# Mutating a minibinder against ribosomal protein bS6

Target, small ribosomal subunit protein bS6 from unclassified Ignavibacteriota (possibly one domain of it): MAERRRYETTLIINAALEDQEIDAVVSKVTKYIEDNGGEVENIKNAGRRRLAYPINKKYNGCYVHIQFLASSEFQTIYNKFLILEDTILRHLNLDLPDAMIEYRKQRDLEAGKVSTEKVEEKS

Starting minibinder, 69 residues: SEEARRIREEARRILESNGLENAKIMIKAAYRMPREAKERLLEVVLAASELDPLFETVAEQIEFIISQQ

Structure prediction before any mutation:
Amino acid sequence: MAERRRYETTLIINAALEDQEIDAVVSKVTKYIEDNGGEVENIKNAGRRRLAYPINKKYNGCYVHIQFLASSEFQTIYNKFLILEDTILRHLNLDLPDAMIEYRKQRDLEAGKVSTEKVEEKS
Amino acid sequence: SEEARRIREEARRILESNGLENAKIMIKAAYRMPREAKERLLEVVLAASELDPLFETVAEQIEFIISQQ
């Protein structure tokens, strides 16, 4: 029985790559997920950001978030796959509970409405 | 203050420990913590996220856990 759970992977990709090359890295990851019975639900490229500490002597990374469904058994081979990708400087793979998706929706909806708070930014 | 300095020192230790595996452990542990401990953990993780944006997702998970009480 293939019970699937939701996960979110944050990738830090070598920012020296061109945008097309970064897209190719992301596509390689999403294809690997789907080839192994997973289903990619969302991809967010958060852009190039400066790293707090250098990773493999690099001071910048491109942050990409991938939400997907997969079995828990996939996680072991997935982590090995990510480790072997030289263009991926670091990764973090977290469970993404359904309740957290709802939490994000409510937080985002509330943020769009919360402009009535009279806290002066200058104070 | 002394407490703010302790928080930043703890955040630095998390970052220096190659703390991605520690991030998963912290999230799992947060579910078992009393509310006050969860809130203190969040302060440390938020301080870490100021230095390493990867920890923004960890902080978000802890905020979510707190919200579910």

The site spanned a sheet, adjoining loops and a helix of the target. The strands presented Thr10, Ile12, Tyr63, Leu92 and Leu94 alongside charged Glu8, Arg49 and Arg90. The loops contributed Ala52, Tyr53 and Pro97, and the helix Ala99, Met100, Tyr103, Arg104 and Arg107. The binder met this surface mainly through its fourth helix.

Nothing was measured; every structure and outcome here was a computed prediction. Each candidate was made from the baseline, the best design so far, which was initially the starting design. All mutations were in the binder.

## 1. Arg12 and Ile27

The first candidate had methionine in place of Arg12 and aspartate in place of Ile27. Arg12, in helix 1, had no steady partner, while Ile27, in helix 2, rested against target Leu94.

This variant was dropped, being predicted to bind far worse. It could not be placed reliably on the target. A charge at a hydrophobic contact was a plausible cause, though neither mutation was tested alone.

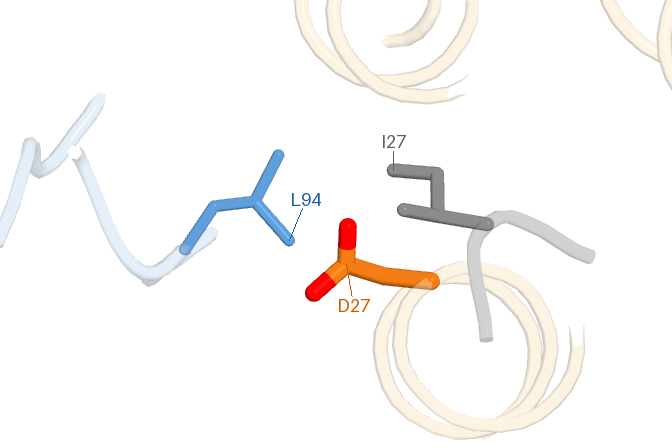
Aspartate in place of Ile27 near target Leu94, with the old side chain gray, the new one orange and the target blue. The close-ups each come from a single predicted structure, whose polar contacts are dashed; the text goes by what most predictions agree on, which may be fewer bonds.

## 2. Glu60 and Glu63

Helix 4 received valine in place of Glu60 and tryptophan in place of Glu63. Glu60 had touched target Met100 and formed salt bridges with target Arg104 and Arg107; Glu63 had grazed target Tyr103.

Binding was expected to be much weaker than the baseline's. No dependable complex emerged, perhaps because the salt bridges were gone and valine suits helices poorly.

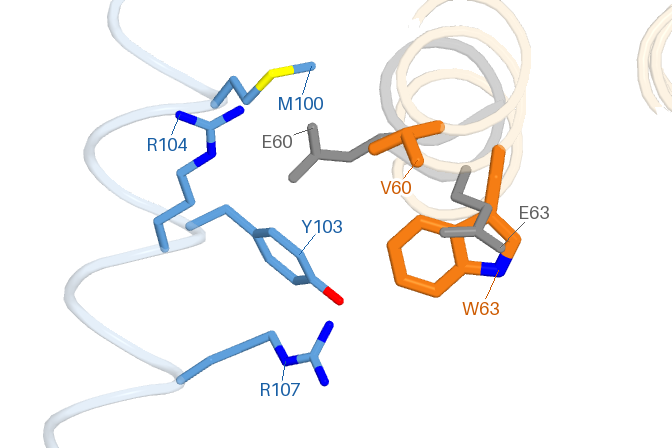
Valine in place of Glu60 and tryptophan in place of Glu63, with target Met100, Tyr103, Arg104 and Arg107.

## 3. Leu54 and Gln61

This candidate carried glutamate in place of Leu54 and phenylalanine in place of Gln61, both in helix 4. Leu54 had sat against target Thr10, Ile12, Arg90 and Leu92. Gln61 had contacted target Leu94 and Met100 and hydrogen-bonded to the backbone of target Asp95.

In the model, this binder stuck to the target worse than the baseline. Glu54 gained a salt bridge to target Arg90 but left target Thr10 and Leu92, and Phe61 lost the hydrogen bond. The new charge pair apparently did not repay those losses.

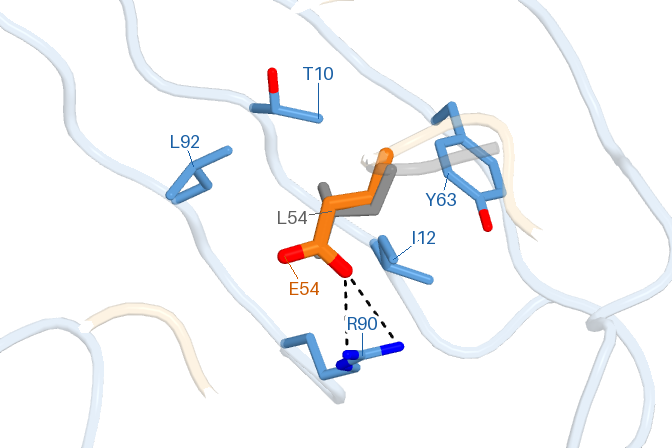
Glutamate in place of Leu54, among target Thr10, Ile12, Tyr63, Arg90 and Leu92.

## 4. Leu15 and Pro53

Glutamate went in place of Leu15, a helix 1 residue without a lasting target contact, and methionine in place of Pro53, which lay against target Arg49 and Tyr63.

Judged against the baseline, the predicted hold was looser. Met53 kept only target Tyr63, Glu15 brushed target Tyr53, and binder Glu56 lost its salt bridge to target Arg49. Proline's rigidity may have helped position the start of helix 4.

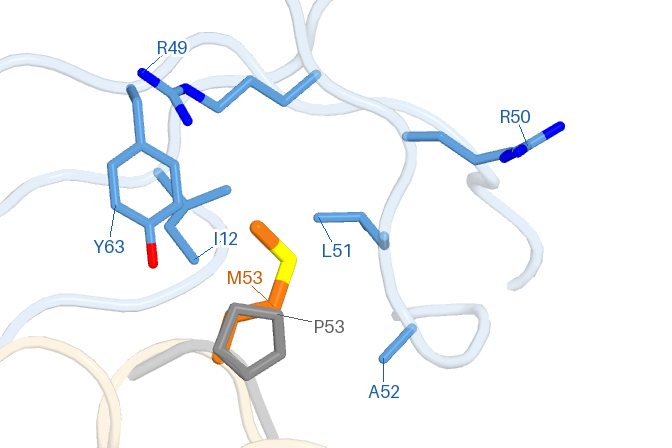
Methionine in place of Pro53 near target Arg49 and Tyr63, with the old binder overlaid on the new pose.

## 5. Asp52 and Leu54

Next came arginine in place of Asp52, a loop residue that skimmed target Tyr63, and glutamine in place of Leu54, which covered the patch around target Ile12.

The pair was predicted to reduce affinity. Arg52 hydrogen-bonded to target Tyr53 but approached the like charge of target Arg90, while Gln54 touched only that arginine. Repulsion and lost hydrophobic packing could both have contributed.

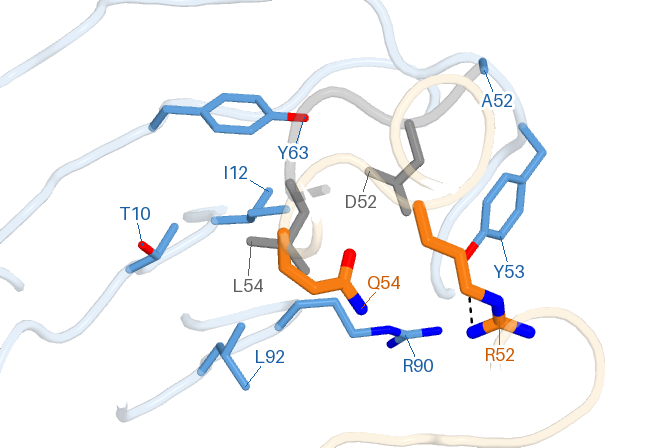
Glutamine in place of Leu54 and arginine in place of Asp52, with target Ile12, Tyr53, Tyr63 and Arg90.

## 6. Asp52 and Glu60

The mutations were phenylalanine in place of Asp52, beside target Tyr63, and tyrosine in place of Glu60, the partner of target Arg104 and Arg107.

The variant was discarded, as its modelled binding was far worse. Its position on the target was uncertain. As in candidate 2, removing the acid that faced two arginines was a likely factor.

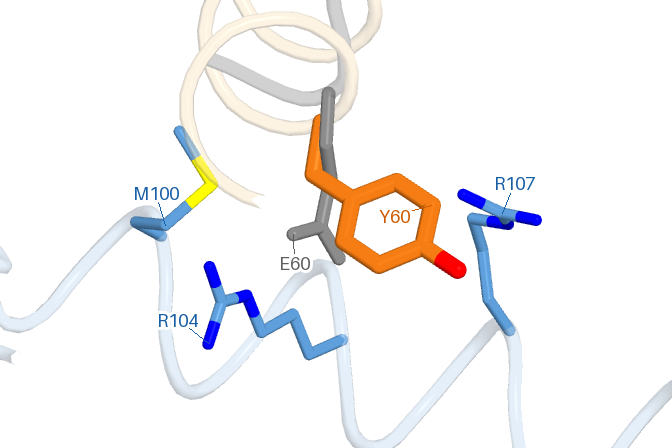
Tyrosine in place of Glu60, with target Met100, Arg104 and Arg107.

## 7. Arg12 and Leu20

This candidate had leucine in place of Arg12, which made no regular target contact, and arginine in place of Leu20, which met target Arg90 and Leu92 from helix 2.

Expected binding was on par with the baseline's, and the baseline stayed. Leu12 found no partner, while Arg20 lay against target His91 and Leu92. Arginine's long aliphatic stem may have stood in for leucine.

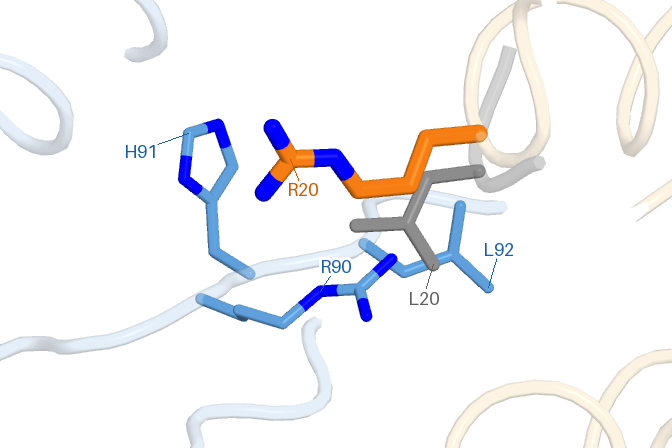
Arginine in place of Leu20, beside target Arg90, His91 and Leu92.

## 8. Phe64 and Gln68

Late in helix 4, glutamate went in place of both Phe64 and Gln68. Phe64 had leaned on target Ala99, Met100 and Tyr103, whereas Gln68 had only just reached target Ala99.

The resulting binder was predicted to stick far worse than the baseline. It had no convincing bound arrangement. Carboxylates probably suited this largely nonpolar face of the target helix poorly.

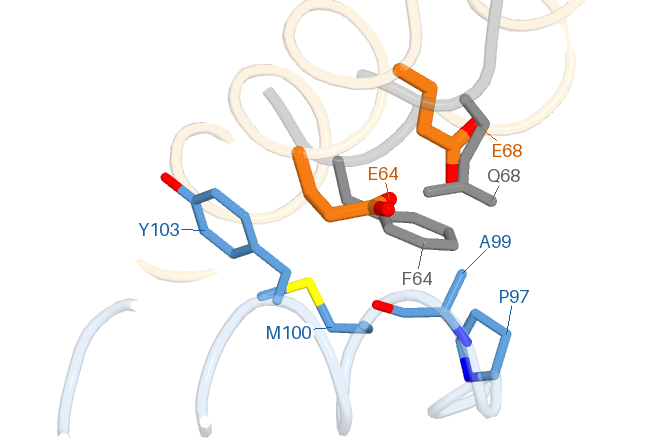
Glutamate in place of Phe64 and Gln68, with target Pro97, Ala99, Met100 and Tyr103.

## 9. Leu51 and Thr57

Isoleucine went in place of Leu51 in helix 3, and glutamate in place of Thr57 in helix 4. Both old residues had made only light contacts, Leu51 with target Ala52 and Thr57 with target Thr10, His65, Leu92 and Leu94.

The computed hold was firmer, and this candidate became the baseline. Ile51's contact was unchanged, but Glu57 settled against target Thr10 and Leu92. Its longer side chain may have filled space that threonine left open, outweighing its nearness to target Glu8 and the lost packing of binder Glu60 against target Arg104 and Arg107. Neither mutation's share was isolated.

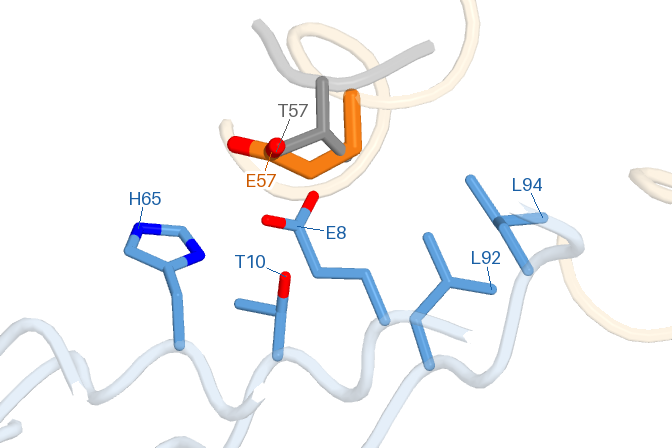
Glutamate in place of Thr57, among target Glu8, Thr10, His65, Leu92 and Leu94.

## 10. Val58 and Phe64

The new baseline received alanine in place of Val58, a helix 4 residue that brushed target Leu92 and Leu94, and glutamine in place of Phe64, which now contacted target Pro97 as well as Ala99, Met100 and Tyr103.

These mutations were predicted to reduce affinity sharply. Ala58 no longer reached target Leu92, and Gln64 lost target Pro97. Both removed nonpolar surface, which likely mattered even where contacts survived.

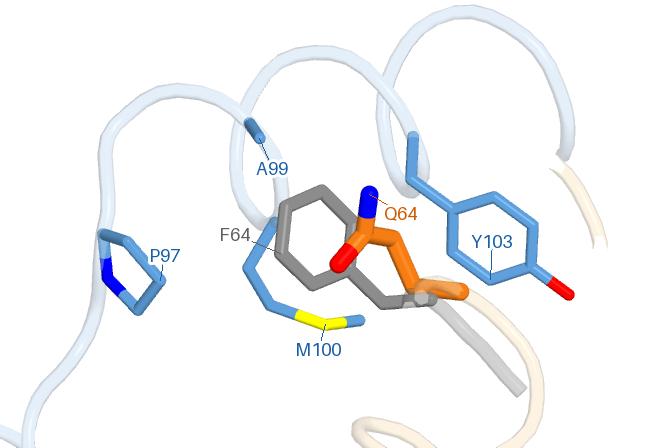
Glutamine in place of Phe64, with target Pro97, Ala99, Met100 and Tyr103.

## 11. Leu20 and Glu57

This candidate combined methionine in place of Leu20, then resting on target Leu92, with arginine in place of Glu57, which touched target Thr10 and Leu92.

It was dropped for worse predicted binding. Arg57 formed a salt bridge with target Glu8 and a hydrogen bond with target His65, but left its earlier partners and neared target Arg104. Met20 made only glancing contacts. Lost packing and repulsion may have outweighed the gains, which included a salt bridge from binder Glu63 to target Arg107.

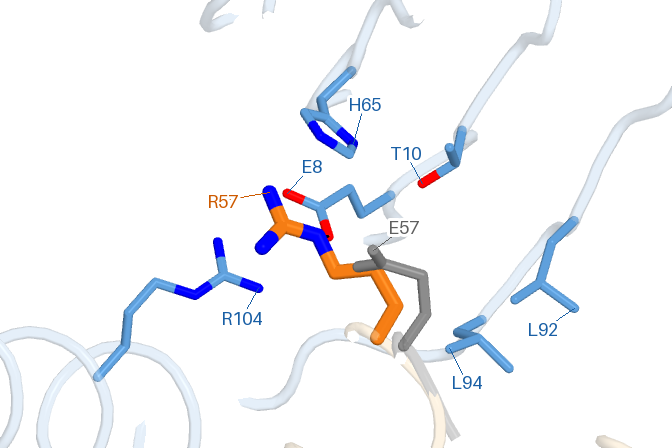
Arginine in place of Glu57, with target Glu8, Thr10, His65, Leu92 and Arg104.

## 12. Ile51 and Glu63

Lysine went in place of Ile51 and alanine in place of Glu63. The old residues had grazed target Ala52 and Tyr103, respectively.

Binding was expected to be about level with the baseline's, so neither was kept. Lys51 skimmed target Tyr53 and Ala63 still skimmed target Tyr103, suggesting two tolerant positions at the rim.

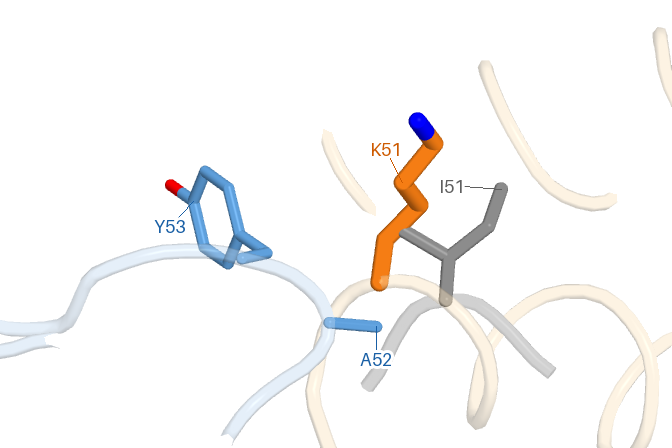
Lysine in place of Ile51, near target Ala52 and Tyr53.

## 13. Leu20 and Ile51

The mutations were glutamine in place of Leu20, which contacted target Leu92, and valine in place of Ile51, which brushed target Ala52.

As modelled, this binder stuck less well than the baseline. Yet Gln20 retained target Leu92 and hydrogen-bonded to target His91 and the backbone of target Asn93, while Val51 met target Tyr53. The contacts did not explain the decline.

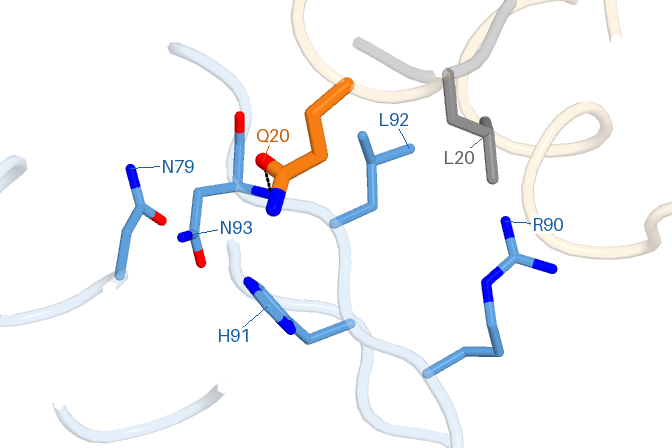
Glutamine in place of Leu20, with target His91, Leu92 and Asn93.

## 14. Ile51 and Leu54

Valine in place of Ile51, next to target Ala52, was now paired with glutamate in place of Leu54, which sat against target Thr10, Ile12 and Arg90.

Against the baseline, the predicted hold was much looser. Val51 pressed closer to target Ala52. Glu54 again paired with target Arg90 and reached target Tyr63, but lost target Thr10. Stripping water from a carboxylate beside target Ile12 probably cost more than the salt bridge returned.

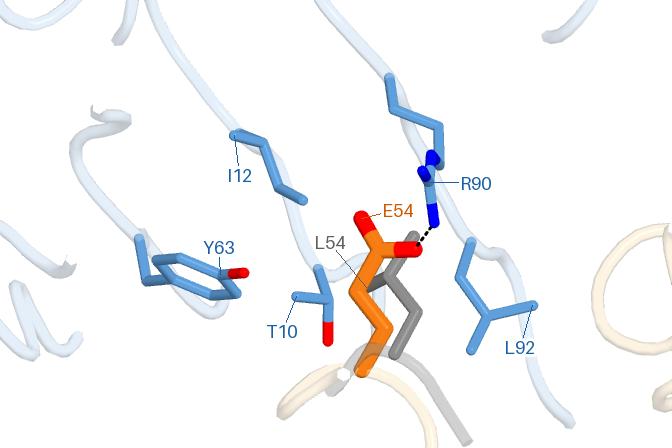
Glutamate in place of Leu54, with target Thr10, Ile12, Tyr63 and Arg90.

## 15. Pro53 and Leu54

This candidate had methionine in place of Pro53, which touched target Tyr63, and phenylalanine in place of Leu54, over target Thr10, Ile12 and Arg90.

Together they were predicted to reduce affinity greatly. Contacts nevertheless grew, with Met53 adding target Arg49 and Phe54 adding target Tyr63, His91 and Leu92. The extra bulk may have disturbed the seating of helix 4.

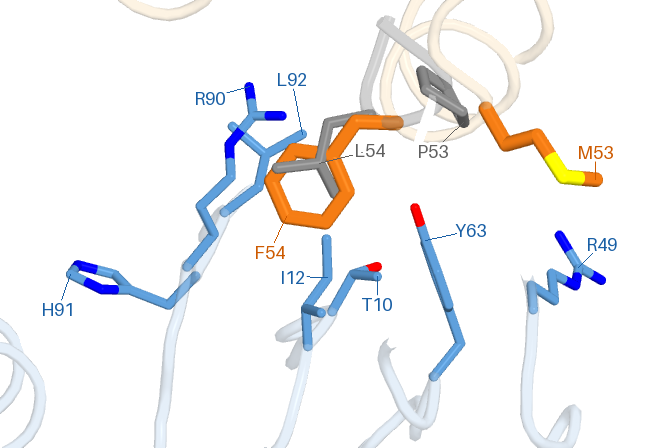
Phenylalanine in place of Leu54 and methionine in place of Pro53, with target Ile12, Arg49, Tyr63, Arg90 and Leu92.

## 16. Leu54 and Phe64

Phenylalanine went in place of Leu54, on the patch around target Ile12, and tyrosine in place of Phe64, which met target Pro97 and the adjoining helix.

The variant was set aside, with far worse computed binding. Phe54 added target His91 and Leu92, while Tyr64 lost target Pro97. An oversized ring at 54, an added hydroxyl at 64, or both could have been responsible.

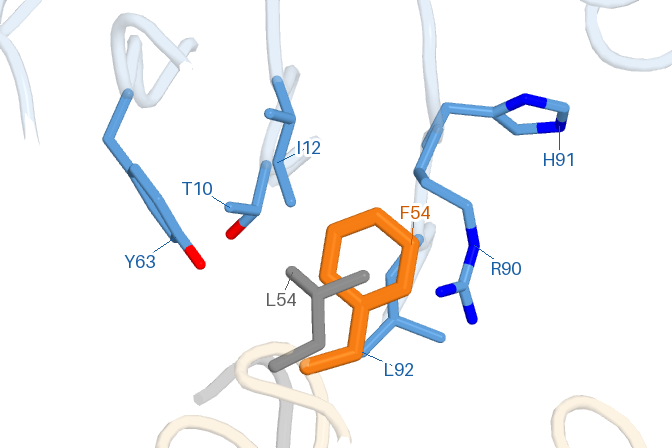
Phenylalanine in place of Leu54, among target Thr10, Ile12, Arg90, His91 and Leu92.

## 17. Leu20 and Phe64

Histidine went in place of both Leu20, the neighbor of target Leu92, and Phe64, the neighbor of target Pro97, Ala99, Met100 and Tyr103.

Expected binding was far weaker than the baseline's. His20 traded target Leu92 for a hydrogen bond to the backbone of target His91, and His64 lost target Pro97. The polar rings seemed poor substitutes for hydrophobic packing.

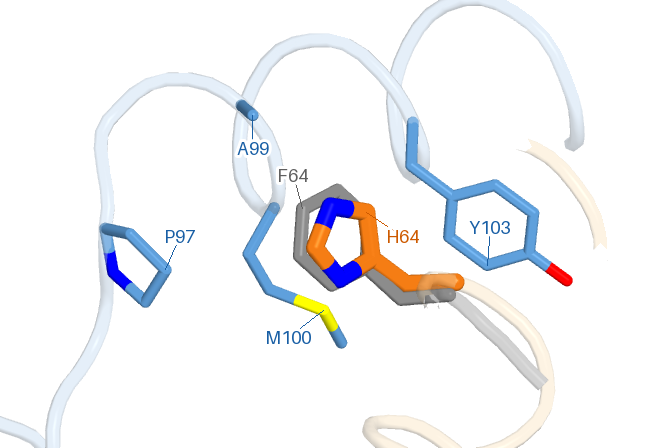
Histidine in place of Phe64, with target Pro97, Ala99, Met100 and Tyr103.

## 18. Asn18 and Leu20

This candidate carried glycine in place of Asn18, a loop residue with no stable target contact, and valine in place of Leu20, which rested on target Leu92.

The binder bearing both was predicted to stick better, and it became the baseline. Val20 kept target Leu92 and Gly18 gained no partner, so their contacts offered no clear explanation. Glycine may have eased the turn into helix 2, or valine may have fitted more neatly.

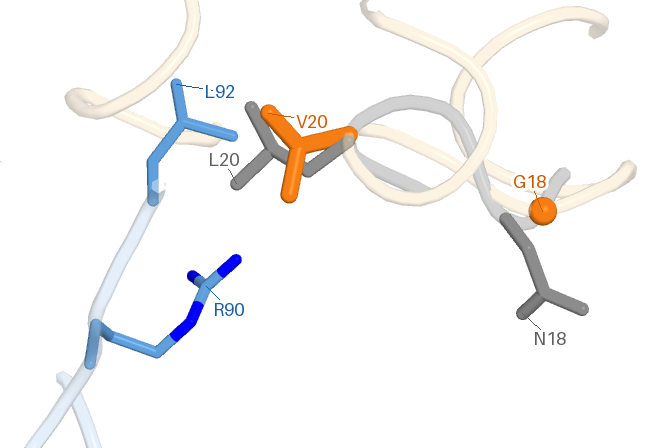
Valine in place of Leu20 and glycine in place of Asn18, with target Arg90 and Leu92.

## The final design and what the predictions favored

The best design overall was candidate 18: SEEARRIREEARRILESGGVENAKIMIKAAYRMPREAKERLLEVVLAASEIDPLFEEVAEQIEFIISQQ

It carried Gly18, Val20, Ile51 and Glu57. Its predicted binding was far better than the starting design's, and its interface was modelled with confidence.

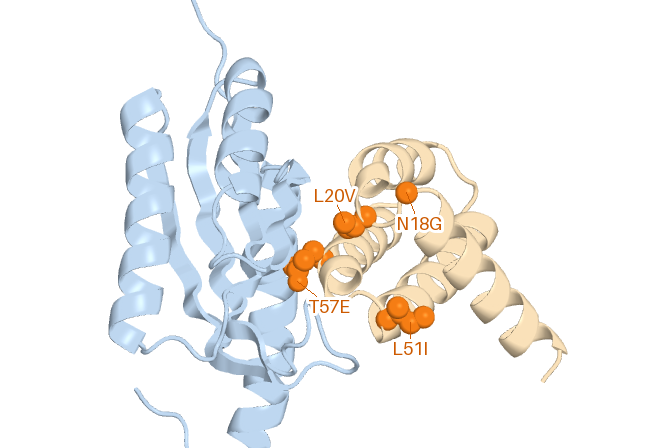
The final complex, with the target pale blue, the binder pale orange and side chains that differ from the start as orange spheres.

Because mutations came in pairs, preferences at single positions remained inferences. The predictions most consistently favored two hydrophobic anchors on binder helix 4: leucine at 54, against target Thr10, Ile12 and Arg90 through Leu92, and phenylalanine at 64, against target Pro97, Ala99, Met100 and Tyr103. Every candidate that replaced either fared worse.

Around these anchors, the favored design matched acids to arginines. Binder Asp52 paired with target Arg90, binder Glu56 with target Arg49, and binder Glu60 with target Arg104 and Arg107. Binder Pro53 met target Tyr63, binder Glu57 reached target Thr10 and Leu92, and binder Gln61 hydrogen-bonded to the backbone of target Asp95. From helix 2, aliphatic Val20 and Ile27 covered target Leu92 and Leu94. Binder positions 12, 51 and 63 appeared more forgiving.

The predictions argued against polar or bulkier anchors, against removing the acid at binder position 60, and against placing positive charges beside the target's arginines. They favored well-fitted nonpolar packing over extra hydrogen bonds or salt bridges gained at its expense.